Editing a minibinder against an alphaproteobacterial endonuclease

The target was an endonuclease from Alphaproteobacteria: MAKYDFIACYLLANRQNGTLYTGVTSDLFQRMEQHKLGKGSVFAAKYGCDRLVWYARFPEMAPALQRERTIKGWPRQWKINLIEEHNRFWDDLSRQLSEYGW

The starting design was a minibinder of 94 residues: SDDDFGYIFYLYLTLKKKKMSEEDMEEFIDFIRDNARSYGGKMSVSRDGNKYFFEIRFKKSKDRNDFADNIEEILEYLKKAKGIEYKIKLEKKR

The two are predicted to dock like this:
């Protein structure tokens, strides 16, 4: 079973308008699944930033890595604009990942 | 110029052993750096054993204060979850 399943660049927050973490992963579903099961993904728990507030899916890691570097360099307001374009209230988007059908 | 960055955030952070590795701390330093940059801040960090000293300079007091408020929430989480100790000091250079 091929597992290029959810290569993504993403933003985590600890709260609405809170501190942001920019990350990239080869499997966003697995990354966020541990959070939903209460096992405390080691990575997400490290900073208290466990709410998935934005993501973009990519067919390959290289463009995802480039997107992550680009976003890390942005002013905060640009990251907020990116989040709020489709997620005005910074809802935790990890719920919709479970509907991906794996 | 450097004279334009007169609003300073100092963070004195002490790790308790076996709660966070050096690799974990390097990742945290990058996390802080990225967030500081988002507010237009310039960061330096130094280490003495299990103690870390962050100096982050900002052009505007609002950016420094907003950064400090948001980062303190993360530091409080780490204090409770990982047992770190920290102190924040805000300063304005003339």
């Amino acid at each position: 079973m091929a597992k290029y399943d959810f290569i993504a660049c993403y933003l985590l927050a600890n709260r609405q308008n809170g501190t942001l973490y920019t990350g990239v992963t080869s499997d966003l579903f697995q990354r966020m699944e541990q959070h939903k099961l209460g096992k405390g993904s080691v990575f997400a728990a490290k900073y208290g930033c466990d709410r998935l507030v934005w993501y973009a899916r990519f067919p390959e890691m290289a463009p995802a890595l480039q997107r992550e570097r680009t976003i890390k360099g942005w002013p905060r307001q640009w990251k907020i604009n990116l989040i709020e374009e489709h997620n005005r209230f910074w809802d935790d988007l990890s719920r919709q990942l479970s509907e991906y059908g794996w | 110029s450097d004279d334009d960055f007169g609003y300073i955030f100092y963070l004195y952070l002490t790790l308790k052993k076996k709660k966070m590795s050096e690799e974990d701390m390097e990742e945290f330093i990058d996390f802080i750096r990225d967030n500081a940059r988002s507010y237009g801040g310039k960061m330096s960090v130094s280490r003495d054993g299990n103690k870390y000293f962050f100096e982050i300079r900002f052009k505007k007091s609002k950016d420094r204060n907003d950064f400090a408020d948001n980062i303190e929430e993360i530091l409080e989480y780490l204090k409770k979850a990982k047992g770190i100790e920290y102190k924040i000091k805000l300063e304005k250079k003339r």

The binder met the target with two helices. On the first, D24 and E27 formed salt bridges with target K46, F28 lay against target Y47, and F31 covered target T19, Y21 and Y47. Further along, N35 hydrogen-bonded to the backbone of target L20, while S38 and Y39 engaged target R76. On the second helix, N70 and E73 made polar contacts around target R15, and I74 and Y77 joined the packing around target Y47. All structures and binding outcomes here were predicted by computer, and none was measured in an experiment.

The first mutant was E27F. Binder E27 had rested against target F43 as well as pairing with K46. The modelled interaction got weaker, and the starting design was retained. The mutant could not be placed on the target with confidence, but a ring probably made a poor substitute for a carboxylate beside the lysine.

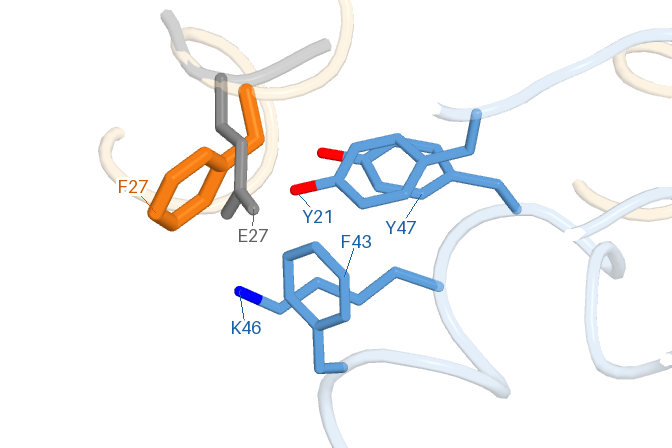
E27F is overlaid on the earlier pose, with the old side chain gray, the new one orange, and target Y21, F43, K46 and Y47 blue. Throughout, dashed lines are the polar contacts of just the one model drawn; the text follows the consensus of the predictions, so the two can differ.

I71V shortened a second-helix residue that only grazed target T19. This mutant was far inferior by the score and was dropped. It had no reliable binding geometry. So faint a contact hardly explained the loss, though the position may have needed bulk to support the surrounding packing.

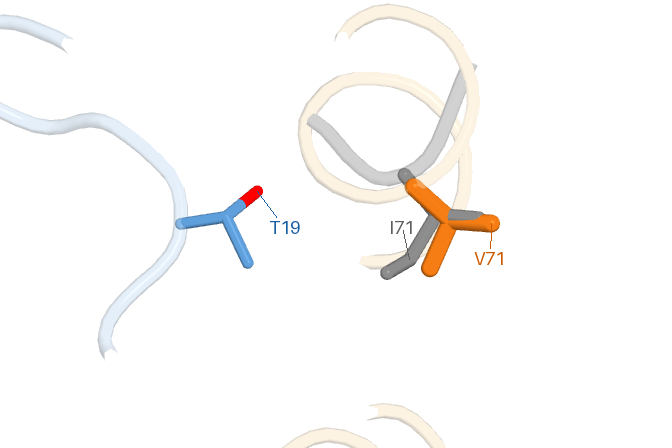
I71V is superimposed on the earlier pose beside target T19.

K59I replaced a lysine in a binder loop that made no consistent contact with the target. The modelled interaction got much stronger, and this became the best design so far. The isoleucine made no lasting contact either, so any benefit was presumably indirect, perhaps through the binder's own fold.

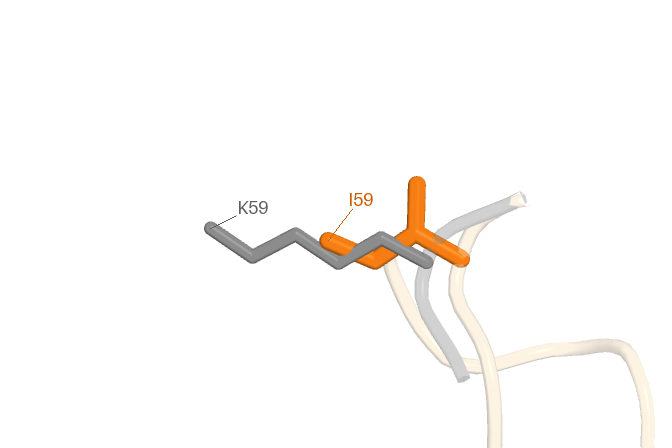
K59I is shown with no target residue close enough to draw.

With K59I in place, N35T changed the first-helix asparagine that hydrogen-bonded to the backbone of target L20. The modelled interface deteriorated sharply, and the asparagine stayed. No dependable pose emerged. Threonine can also form hydrogen bonds, but its shorter, branched side chain may not have reached the target's main chain.

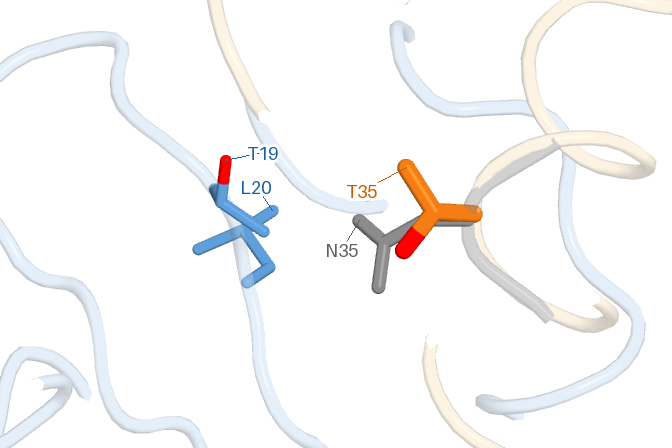
N35T is laid onto the earlier pose near target T19 and L20.

D66E lengthened an acidic residue on the second helix that had no regular partner on the target. The score was about the same, and the edit was not adopted. Glutamate kept the charge and likewise found no partner, which probably left little to change.

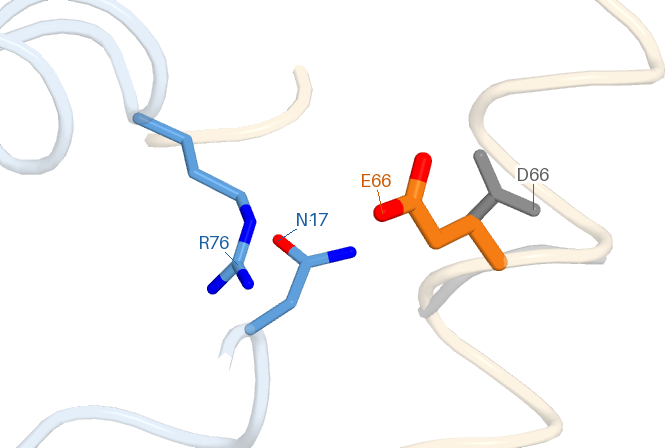
D66E is shown with target N17 and R76.

L78Q put an amide in place of a second-helix leucine that brushed target K46 and Y47. The mutant was expected to be a much weaker binder and was discarded. Its placement was uncertain. A polar group may have been costly to shelter beside the nonpolar packing around the target's tyrosine.

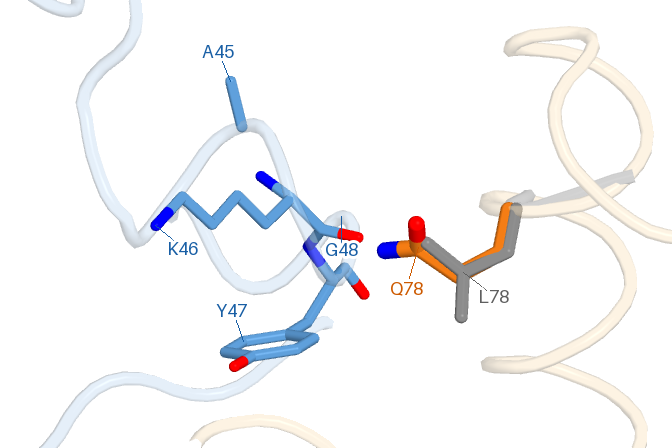
L78Q is overlaid on the earlier pose with target A45, K46, Y47 and G48.

E72K reversed the charge of a second-helix residue with no persistent target contact. It was superior by the score, making K59I+E72K the best design so far. The new lysine did not settle on the target either, so contacts did not explain the gain. A more favorable charge balance on the binder was one possibility.

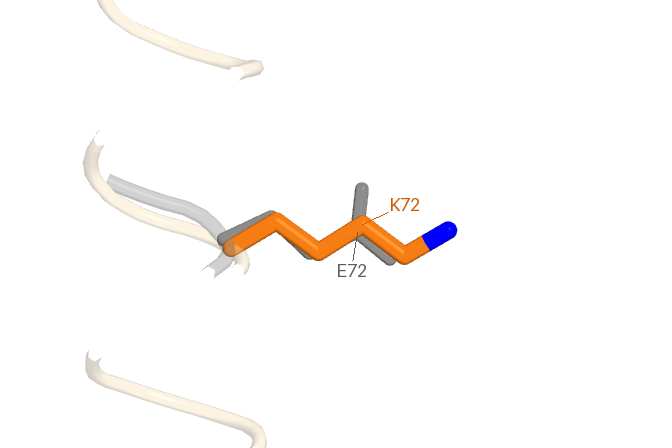
Binder edit E72K is shown without target residues, none being near enough.

F28V exchanged the first-helix ring that lay against target Y47 for a small, branched side chain. The modelled interaction got far weaker, and the edit was rejected. The complex was too uncertain to read contacts from. Valine probably could not cover the tyrosine as a broad ring did, and it is also less suited to a helix.

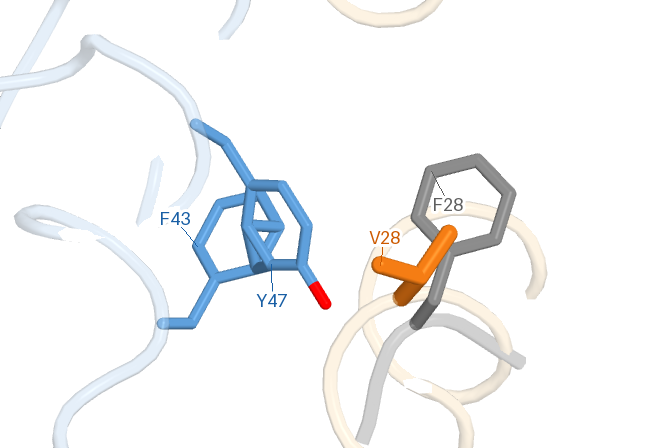
F28V is superimposed on the earlier pose beside target F43 and Y47.

N35F returned to the asparagine bonded to the backbone of target L20, this time with an aromatic ring. The mutant ranked far below the best design so far by the score and was set aside. It had no trustworthy pose. Phenylalanine's side chain cannot make that bond, and together with N35T this suggested that both the amide's reach and its chemistry mattered.

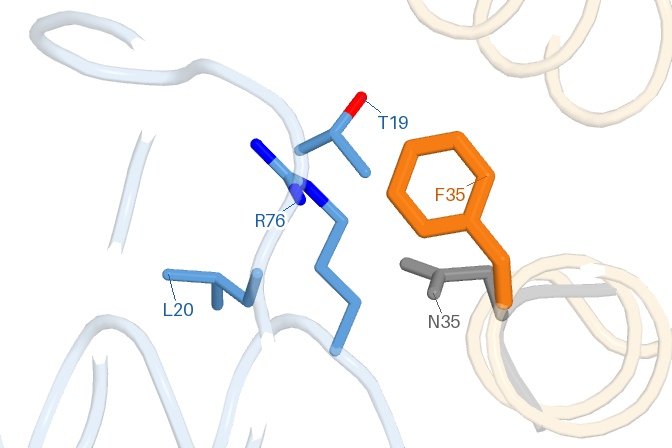
N35F is laid onto the earlier pose with target T19, L20 and R76.

I74L moved the branch point of a second-helix side chain nestled against target T19 and Y47. The modelled interface deteriorated greatly, so isoleucine was kept. No clear binding arrangement was found. Since the two residues are alike in size and hydrophobicity, shape was the likely issue.

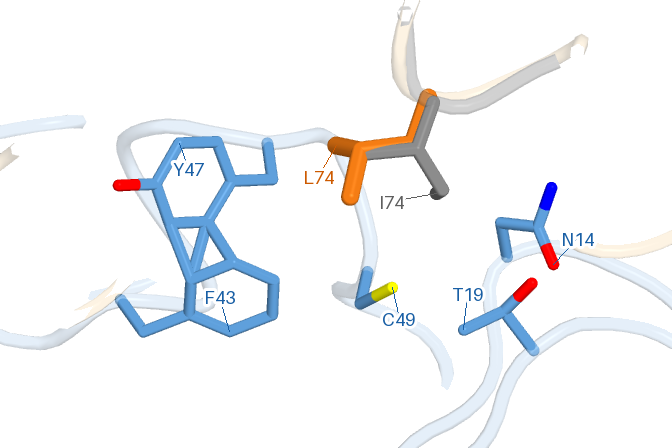
I74L is overlaid on the earlier pose among target N14, T19, F43, Y47 and C49.

L78A trimmed the leucine that, in the best design so far, leaned on target Y47. A weaker binder was expected, and the edit was not carried forward. Alanine still touched Y47, but binder F28 and I74 lost their packing against it, F28 met target F43 instead, and binder E27 lost its salt bridge to target K46. The leucine's bulk seemed to help organize the cluster around the tyrosine.

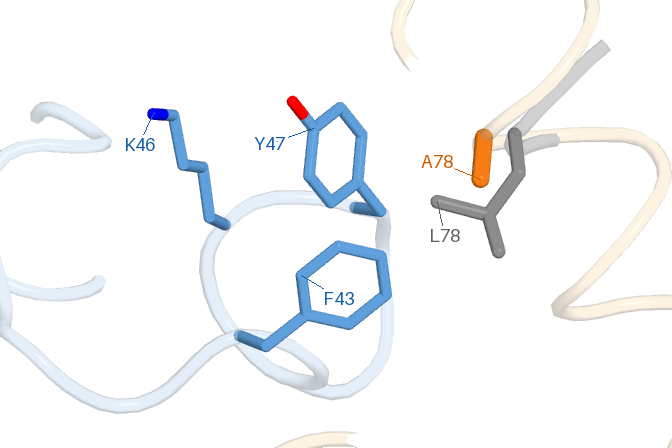
L78A is shown with target F43, K46 and Y47.

F31Y added a hydroxyl to the first-helix ring that now sat against target T19, Y21 and F43. By the score it was far inferior, and phenylalanine remained. The mutant could not be positioned reliably. The hydroxyl may have lacked room, or been buried without a hydrogen-bond partner.

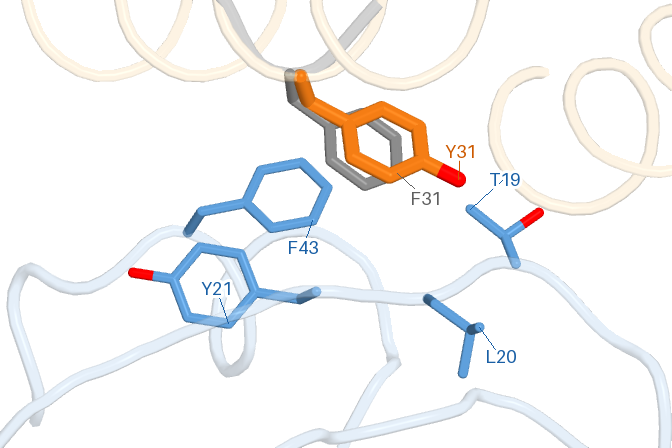
F31Y is superimposed on the earlier pose with target T19, L20, Y21 and F43.

D24Q neutralized and lengthened a first-helix residue that formed a salt bridge with target K46 and, through its backbone, a hydrogen bond to target Y47. The modelled interaction became much weaker, and the edit was dropped. Glutamine only skimmed those two residues, and binder N70 lost a hydrogen bond to the backbone of target N17. The charge pair had probably helped to seat the binder as a whole.

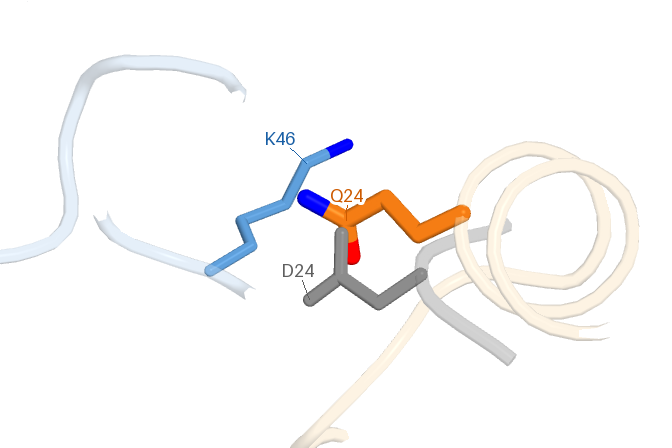
D24Q is shown beside target K46.

I71W placed a large ring system where isoleucine had lightly touched target T19. The modelled interface improved, and K59I+I71W+E72K became the best design so far. Tryptophan packed against T19, although the backbone of binder N70 lost its hydrogen bond to that residue. Read alongside I71V, this suggested space that a larger side chain could usefully fill.

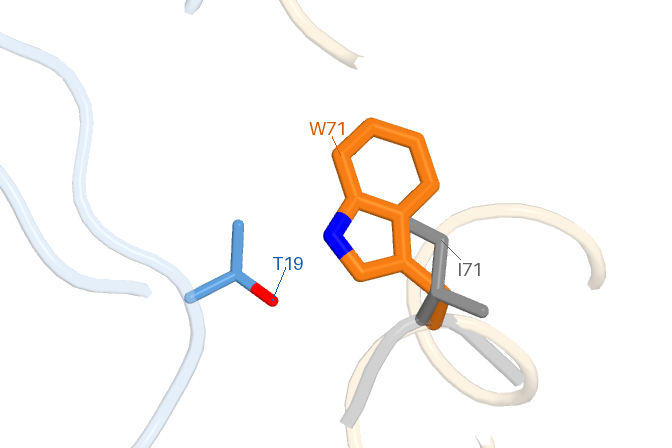
I71W is shown next to target T19.

K19L made a binder loop residue hydrophobic where the lysine had no sustained contact with the target. Predicted binding was essentially unchanged, and the lysine was retained. Leucine gained no steady contact. Whatever had helped at binder position 59 apparently did not apply to every loop lysine.

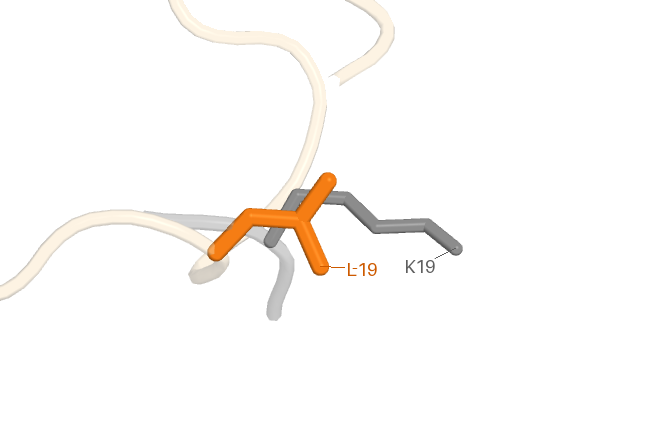
Binder edit K19L is shown with no target residue in drawing range.

L78I swapped the leucine resting on target Y47 for its isomer. The modelled interface neither improved nor deteriorated appreciably, so leucine stayed. Isoleucine lay against the same tyrosine. With the glutamine and alanine results, this implied a need for hydrophobic bulk with some freedom of shape.

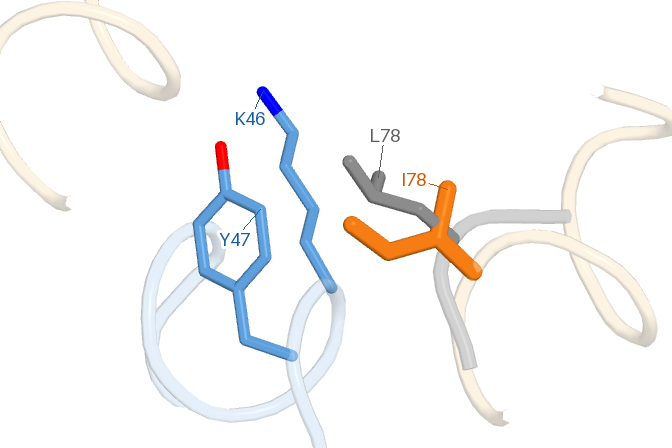
L78I is shown with target K46 and Y47.

D66E was tried again, now with E72K and I71W present and the aspartate still lacking a stable target contact. The modelled interaction stayed about as strong, and the edit was left out. Glutamate again held on to nothing on the target, so the two acids appeared interchangeable here.

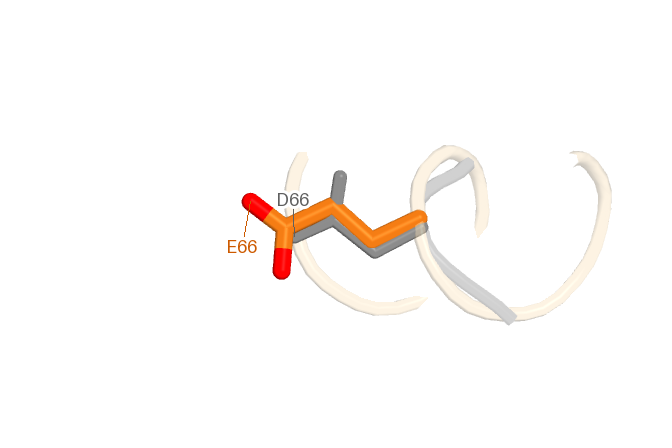
D66E is shown in this later background, with no target residue close enough to appear.

The best design overall was K59I+I71W+E72K, which had a confidently modelled interface and was expected to be a much stronger binder than the start: SDDDFGYIFYLYLTLKKKKMSEEDMEEFIDFIRDNARSYGGKMSVSRDGNKYFFEIRFIKSKDRNDFADNWKEILEYLKKAKGIEYKIKLEKKR

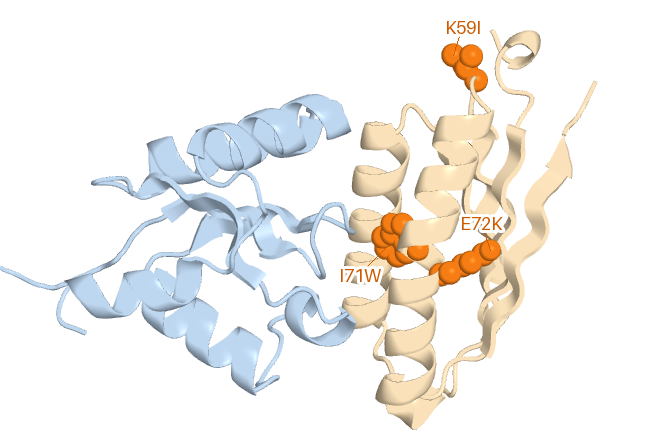
The whole final complex is shown with the target pale blue, the binder pale orange, and the side chains from K59I+I71W+E72K as orange spheres.

The predictions favored a closely fitted hydrophobic patch over target T19, Y21, F43 and Y47. On the binder, that meant phenylalanines at 28 and 31, isoleucine at 74, a large side chain such as tryptophan at 71, and leucine or isoleucine at 78. Around the patch they favored acids at binder 24 and 27, near target K46, and asparagine at 35 for the backbone of target L20. In the final model, D24 held the salt bridge while E27 lay against target F43.

Other binder residues completed the interface but were never edited: R37 bonded to the backbone of target K72, S38 and Y39 met target R76, N70 and E73 met target R15, and Y77 lay on target Y47 and G48. Binder I59 and K72 were favored without any steady contact, so their benefit may be specific to this scaffold.

The changes that the predictions argued against were shrinking the hydrophobic side chains, adding polar groups among them, removing the acids near target K46 and replacing binder N35. Even a shifted methyl group at binder 74 or an added hydroxyl at 31 was predicted to weaken binding greatly.